# Substitutions in a minibinder against a Bursaphelenchus EB domain-containing protein

Target, an EB domain-containing protein from Bursaphelenchus (possibly a single domain of it): MQKLLLLYSAFLCRVWSVWYINQPVQTIIKENCLYECDTTIDCPNGLSCFQASQNSKGCCLNILKPNQTGCFLDEQCTRACSTSYCKKNDDTIGRCACRPGFNFLFGKCWKDCPYFASRKVQMDAVDEDETQCLLNSNDLDFELIGSNRWRRSLEYC

Starting design, an 81-residue helical minibinder: NKKEKKIRKFIRNIMKLYAQNPEATGELLREIIEDEDAEPEMKEAARLLADLFEAIDQDDPAAAERAFDNIFKFLEKLAKQ

Predicted complex (target, then binder):
């Protein structure tokens, strides 16, 4: 009985995911919005107000960092990191990914990889425009790492 | 120097872990810092890494640069022993 309930719950979660794939973003937001809002003050703790248009009621949704799943809107990603977006690979619910030209590392989107890492296609990416900074296999060499080489402007979010 | 090589390997491995699972890595670093039996140099490396990751997480590039500089300074100090 417990195993059957767990399997049934996992099955229901997958059915929900498939159901959302084929709906327009605005419709999904309206049908899934538990709390409408005019401003973030109207939202429960941990949620922020997102508006589909300037003249519509907003919806309380979470802000998501790079690589976190559960976004419906790009703004859920860009409020944490302006160089991220909600990537939906045929799903209605997406994952915050770094925009093309930016590289995922340490939960952030980096314009350039640090000197100890190299740009690579992200492991689970559906396409080649999703890249990460993969740490080099060599040990850190203090002489090669020297503080002056790190003085490139750090640009990440 | 064997100690410096050990610490450099530790730092590299923690950075790899943090790239994959930041929350679990943060907990690991906290455990090392609070372990009274851990080597002093290992605890200092863990504190420096925790400072770096906090600076990155808080979107404070100046603090992140200082945290990297502190790591390099620490490794240089170990290399001179």

The binder faced the target mainly with helices 1, 3 and 4. The site combined hydrophobic target residues, including F106, W110, F116, F142, W150 and Y156, with a loop running through S137, D139 and L140, and with the basic residues K65, K108 and R151. All structures and outcomes reported here are predictions from a structural model and have not been verified by experiment.

Each trial made one substitution in the template, the best binder up to that point, and was compared with it.

## Helices 1 and 3 against the target's loops

Trial 1 introduced R12K in helix 1, where the arginine formed a salt bridge with target D139 and a hydrogen bond to the backbone of target S137. Predicted binding was essentially unchanged. The lysine kept the hydrogen bond but not the salt bridge, suggesting that this charge pair contributed little. The starting design remained the template.

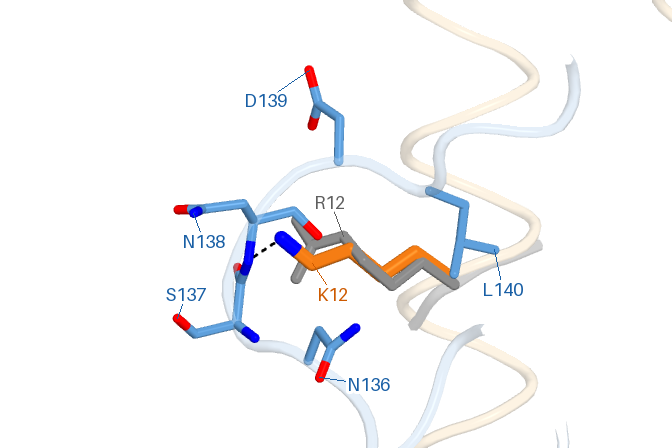
R12K beside target S137, N138, D139 and L140, with the old side chain in gray, the new one in orange and target residues in blue. Here and below, any dashes link polar atoms that lie close in one sampled model; the text follows the consensus of the predictions, so the two can differ.

In trial 2, I56F replaced a helix 3 isoleucine that lay against target F106, K108, W110 and Y156. The substitution was predicted to impair binding and was not kept. The variant could not be placed on the target with confidence, so its contacts are unknown. A rigid ring may have been a poor fit among these large side chains.

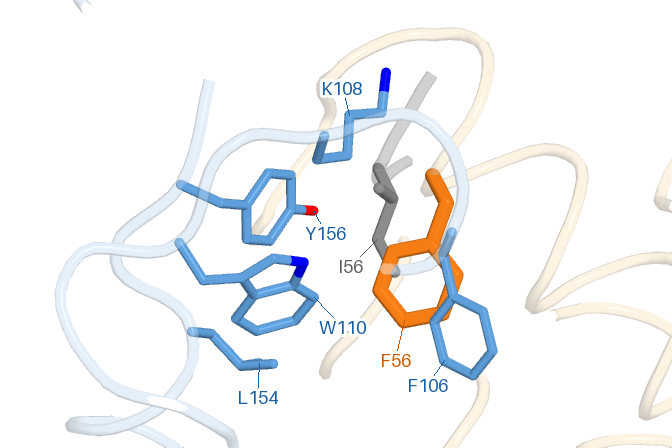
I56F with target F106, K108, W110, L154 and Y156.

Y18F, in trial 3, removed the hydroxyl from a helix 1 tyrosine resting on target F106. It was computed to be neutral, and the template stayed as it was. The phenylalanine still met target F106, although binder F53 no longer did. The hydroxyl thus appeared dispensable.

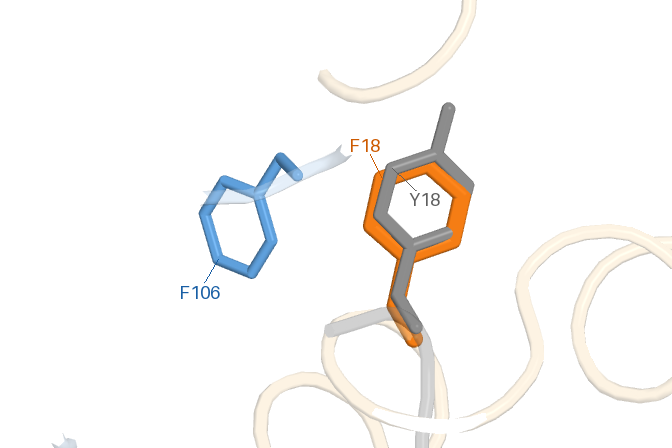
Y18F beside target F106.

## Around the target's C-terminal segment

Trial 4 tested E65F in helix 4, where the glutamate touched target L154. The modelled interface neither improved nor deteriorated, and the change was dropped. The ring lay against target W150 and R151 instead, while binder R12 lost its hydrogen bond to target S137. The gains and losses may have cancelled.

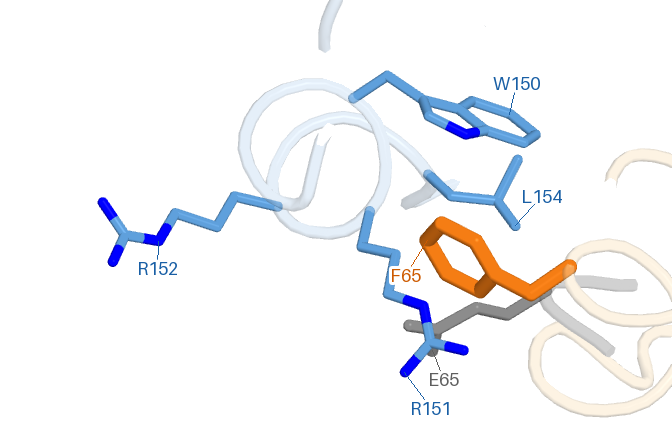
E65F with target W150, R151, R152 and L154.

Trial 5 made I56L, at the isoleucine contacting target F106, K108, W110 and Y156. This was predicted to destabilize the complex, and I56 was retained. Again, no reliable binding arrangement emerged. Leucine matches isoleucine in size but branches farther from the backbone, so the two results at this position suggest that shape mattered as well as hydrophobicity.

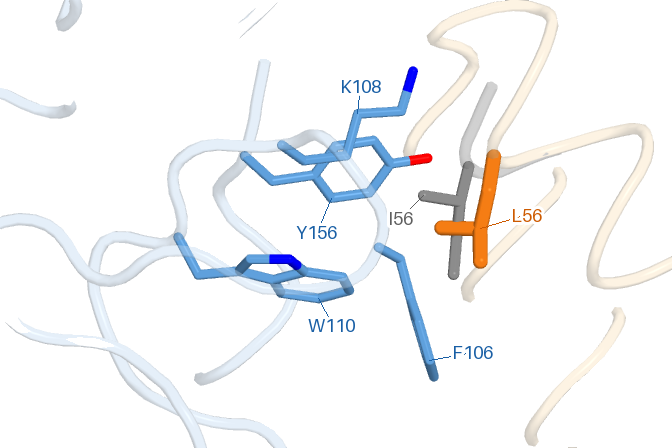
I56L with target F106, K108, W110 and Y156.

In trial 6, D59M replaced an aspartate in the loop between helices 3 and 4 that formed a salt bridge with target K108. Binding was predicted to stay about the same, so the template was unaltered. The methionine lay along target K108, Y156 and C157, and this nonpolar contact plausibly made up for the lost charge pair.

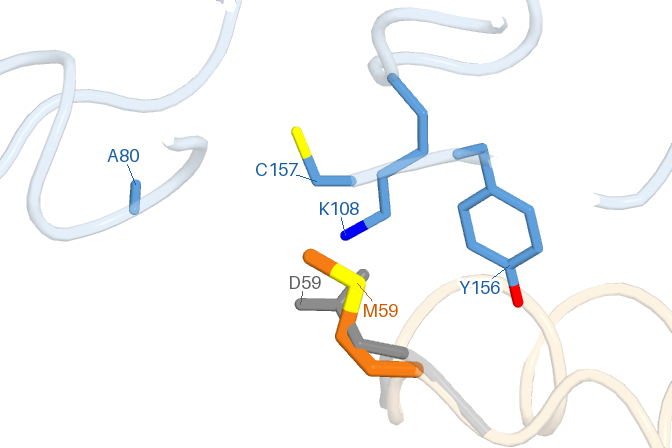
D59M with target A80, K108, Y156 and C157.

Trial 7 introduced A64L at a helix 4 alanine that only grazed target L154 and Y156. The computed effect was negligible, and the substitution was set aside. The leucine made fuller contact with both residues, but binder P61 parted from target Y156, and binder M15 and F53 from target F106. The added bulk seems to have traded some contacts for others.

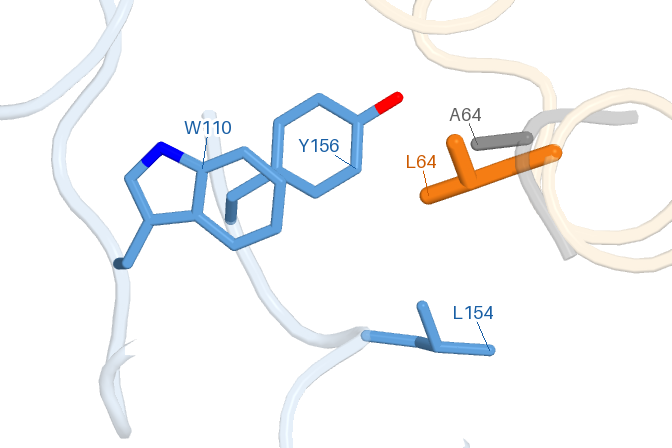
A64L with target W110, L154 and Y156.

## Helix 1 and the target's phenylalanines

A19D, in trial 8, placed an aspartate in helix 1 where alanine had touched target F106. It was predicted to improve binding and became part of the template. The aspartate contacted target L105 and F106 and formed a hydrogen bond to the F106 backbone. Elsewhere, binder M15 took over from K16 against target L135, and binder F72 reached target F116. The likely benefit was that a short carboxylate side chain could accept a hydrogen bond from the loop's main chain, which alanine's methyl group cannot do.

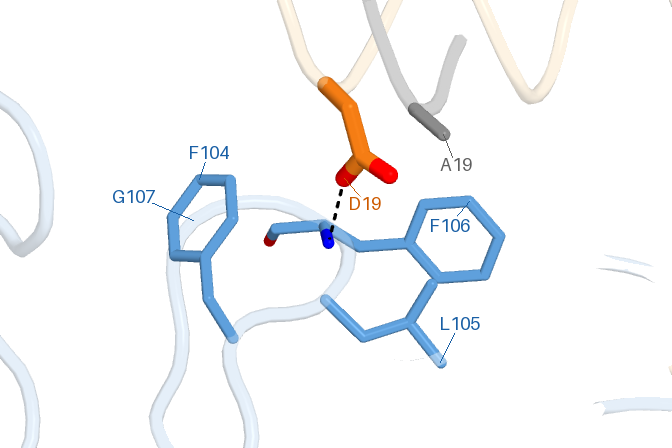
A19D with target F104, L105, F106 and G107.

Trial 9 tested E4L near the start of helix 1, where the glutamate brushed target F142. The substitution was computed to be unfavorable and was discarded. The leucine found no consistent partner on the target, while binder F72 lost contact with target L140 and binder E76 with target F142. The new hydrophobic side chain apparently offered nothing in return, although the contacts do not show why helix 4 was affected.

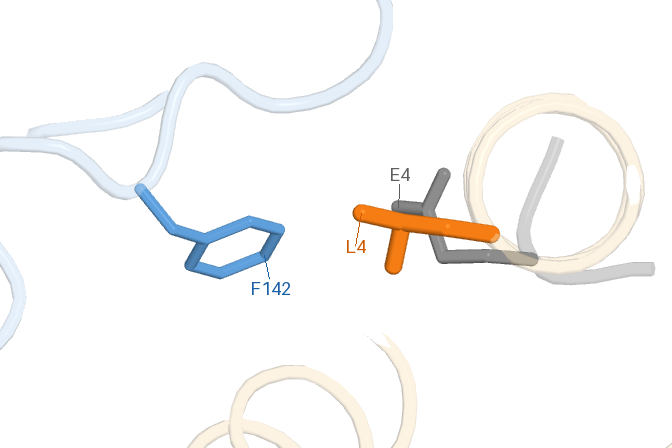
E4L beside target F142.

In trial 10, F68M replaced a helix 4 phenylalanine that lay against target F116, W150 and L154. The modelled interface deteriorated, and the template kept F68. The methionine reached only target F116, and binder F72 lost its own contact with that residue. A broad aromatic ring probably spanned this hydrophobic patch in a way that a slender chain could not.

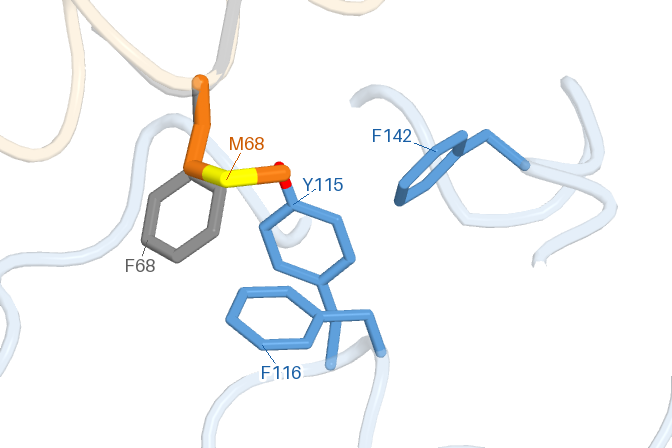
F68M with target Y115, F116 and F142, with the old binder superimposed on the new pose.

Trial 11 made Y18L, at the helix 1 tyrosine resting on target F106. Binding was predicted to diminish sharply, and the change was rejected. The variant's placement was too uncertain for contacts to be assigned. Since phenylalanine had been tolerated here in the starting design, the aromatic ring was probably the important feature, whether for meeting target F106 or for supporting the binder's own fold.

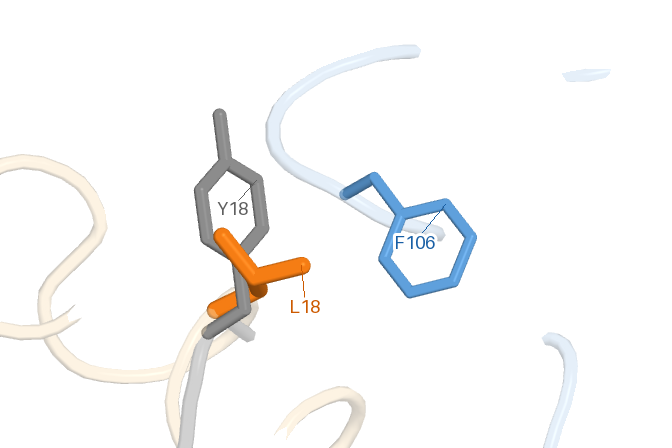
Y18L beside target F106.

## The target loop from D139 to I145

Trial 12 introduced R8N in helix 1, where the arginine touched target L140 and formed a hydrogen bond to its backbone. This was predicted to boost binding, and the template now carried R8N/A19D. The asparagine preserved both interactions and also contacted target D139. Binder K5 gained a salt bridge with target D139, and binder R12 settled against target N138 and L140. These gains came at the cost of the backbone hydrogen bond from binder I56 to target Y156 and the contact of binder F72 with target L140. The shorter side chain may have let helix 1 fit the loop more closely.

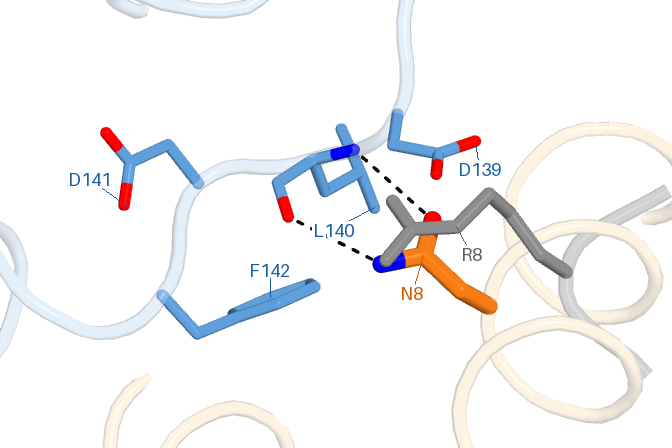
R8N with target D139, L140, D141 and F142.

In trial 13, L75R replaced a helix 4 leucine lying against target F142. It was predicted to destabilize the complex severely and was not carried forward. The arginine still touched target F142, and binder I56 regained its hydrogen bond to target Y156. However, binder K5 and N8 lost their contacts with target D139, and N8 its hydrogen bond to target L140. A long, charged side chain at this hydrophobic spot likely disturbed the fit between the loop and helix 1.

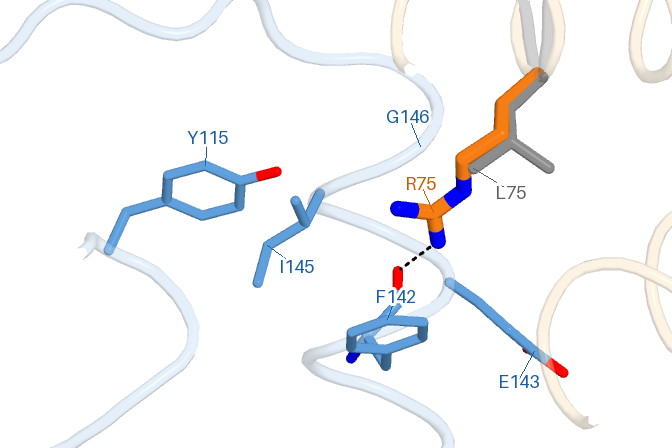
L75R with target Y115, F142, E143, I145 and G146, with the old binder superimposed on the new pose.

I11L, in trial 14, exchanged a helix 1 isoleucine that touched target L140. Predicted binding held steady, leaving the template in place. The leucine made the same contact, and binder E4 came near the like-charged target D139 without an evident net cost. Unlike position 56, this position seemed to accept either branching pattern.

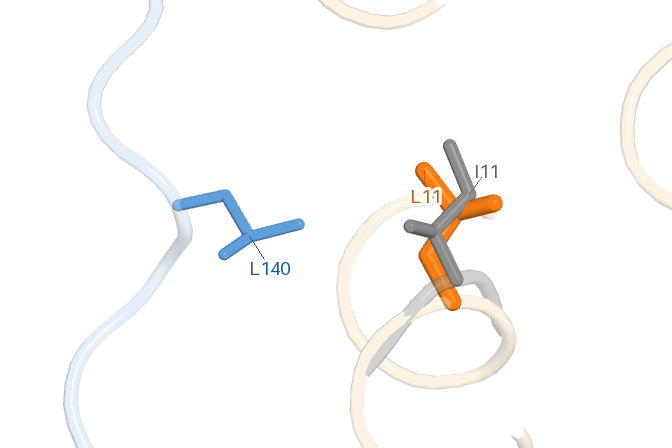
I11L beside target L140.

Trial 15 tested F72L in helix 4, where the ring contacted target F142, I145 and W150. The result was computed to be neutral, and the substitution was not adopted. The leucine kept target F142 and I145 but not W150, which binder E65 now touched in place of target R151. Binder F68 shifted from target L154 to Y115, and binder D69 formed a hydrogen bond to the backbone of target G146. A ring was apparently not required here, perhaps because neighboring residues compensated.

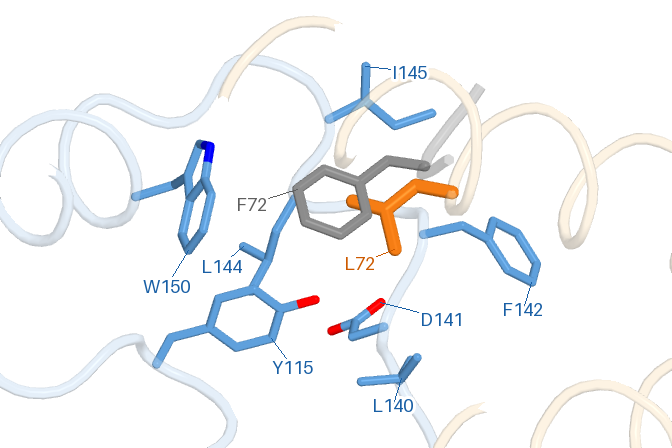
F72L with target Y115, L140, F142, I145 and W150.

Trial 16 made I71V, at a helix 4 isoleucine with no lasting target contact. The modelled interface was about as good as before, and I71 stayed. The valine did not engage the target either, which probably explains the tolerance. Binder F72 gained a contact with target L140, to no clear benefit.

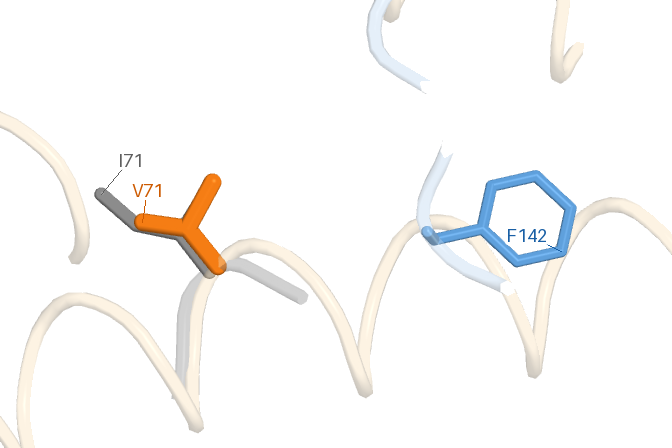
I71V with target F142.

In trial 17, F72M replaced the helix 4 phenylalanine that met target F142, I145 and W150. The substitution was predicted to stabilize the complex and entered the template. The methionine lay against target L140, F142 and I145, while binder L52 picked up target W150. Binder P61 replaced F68 against target L154, and binder I56 recovered its backbone hydrogen bond to target Y156. A flexible, unbranched chain may have fitted the loop better than phenylalanine or leucine and let the rest of the binder settle. Reaching target L140 was probably not the whole reason, since F72 had done so in trial 16 without an advantage.

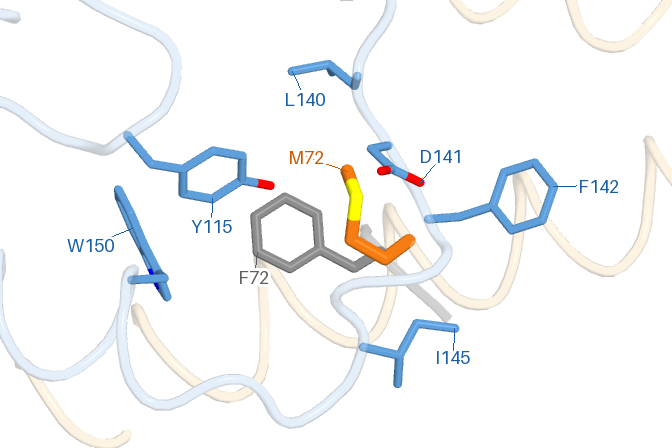
F72M with target Y115, L140, F142, I145 and W150.

## The resulting design

The best design overall carried R8N/A19D/F72M. It was predicted to bind far better than the starting design, and its interface was modelled with confidence.

Final sequence: NKKEKKINKFIRNIMKLYDQNPEATGELLREIIEDEDAEPEMKEAARLLADLFEAIDQDDPAAAERAFDNIMKFLEKLAKQ

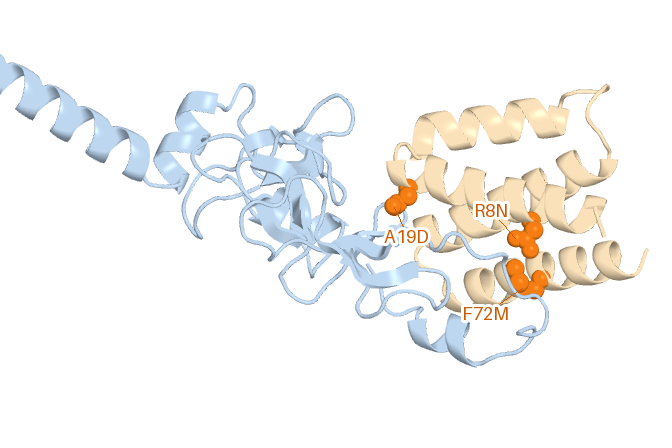
The whole final complex, with the target in pale blue, the binder in pale orange and the side chains that differ from the start as orange spheres.

## What the target wants from a binder

The predictions favored short polar side chains that form hydrogen bonds with the backbone of the target's loops: binder D19 at target F106, and binder N8 at target L140. They also favored hydrophobic residues of particular shapes. These were an aromatic ring at binder position 18 against target F106, isoleucine at 56 among target F106, K108, W110 and Y156, and phenylalanine at 68 against target F116 and W150. Along target L140 and F142, the preference was for methionine at binder position 72 and leucine at 75.

The changes to avoid, according to the predictions, were above all leucine at binder position 18 and arginine at 75, followed by leucine or phenylalanine at 56, methionine at 68 and leucine at 4. Conservative exchanges at binder positions 11, 12 and 71 made little computed difference, as did added hydrophobic surface at 59, 64 and 65. Overall, the predictions favored backbone hydrogen bonds and well-matched side-chain shape over extra bulk.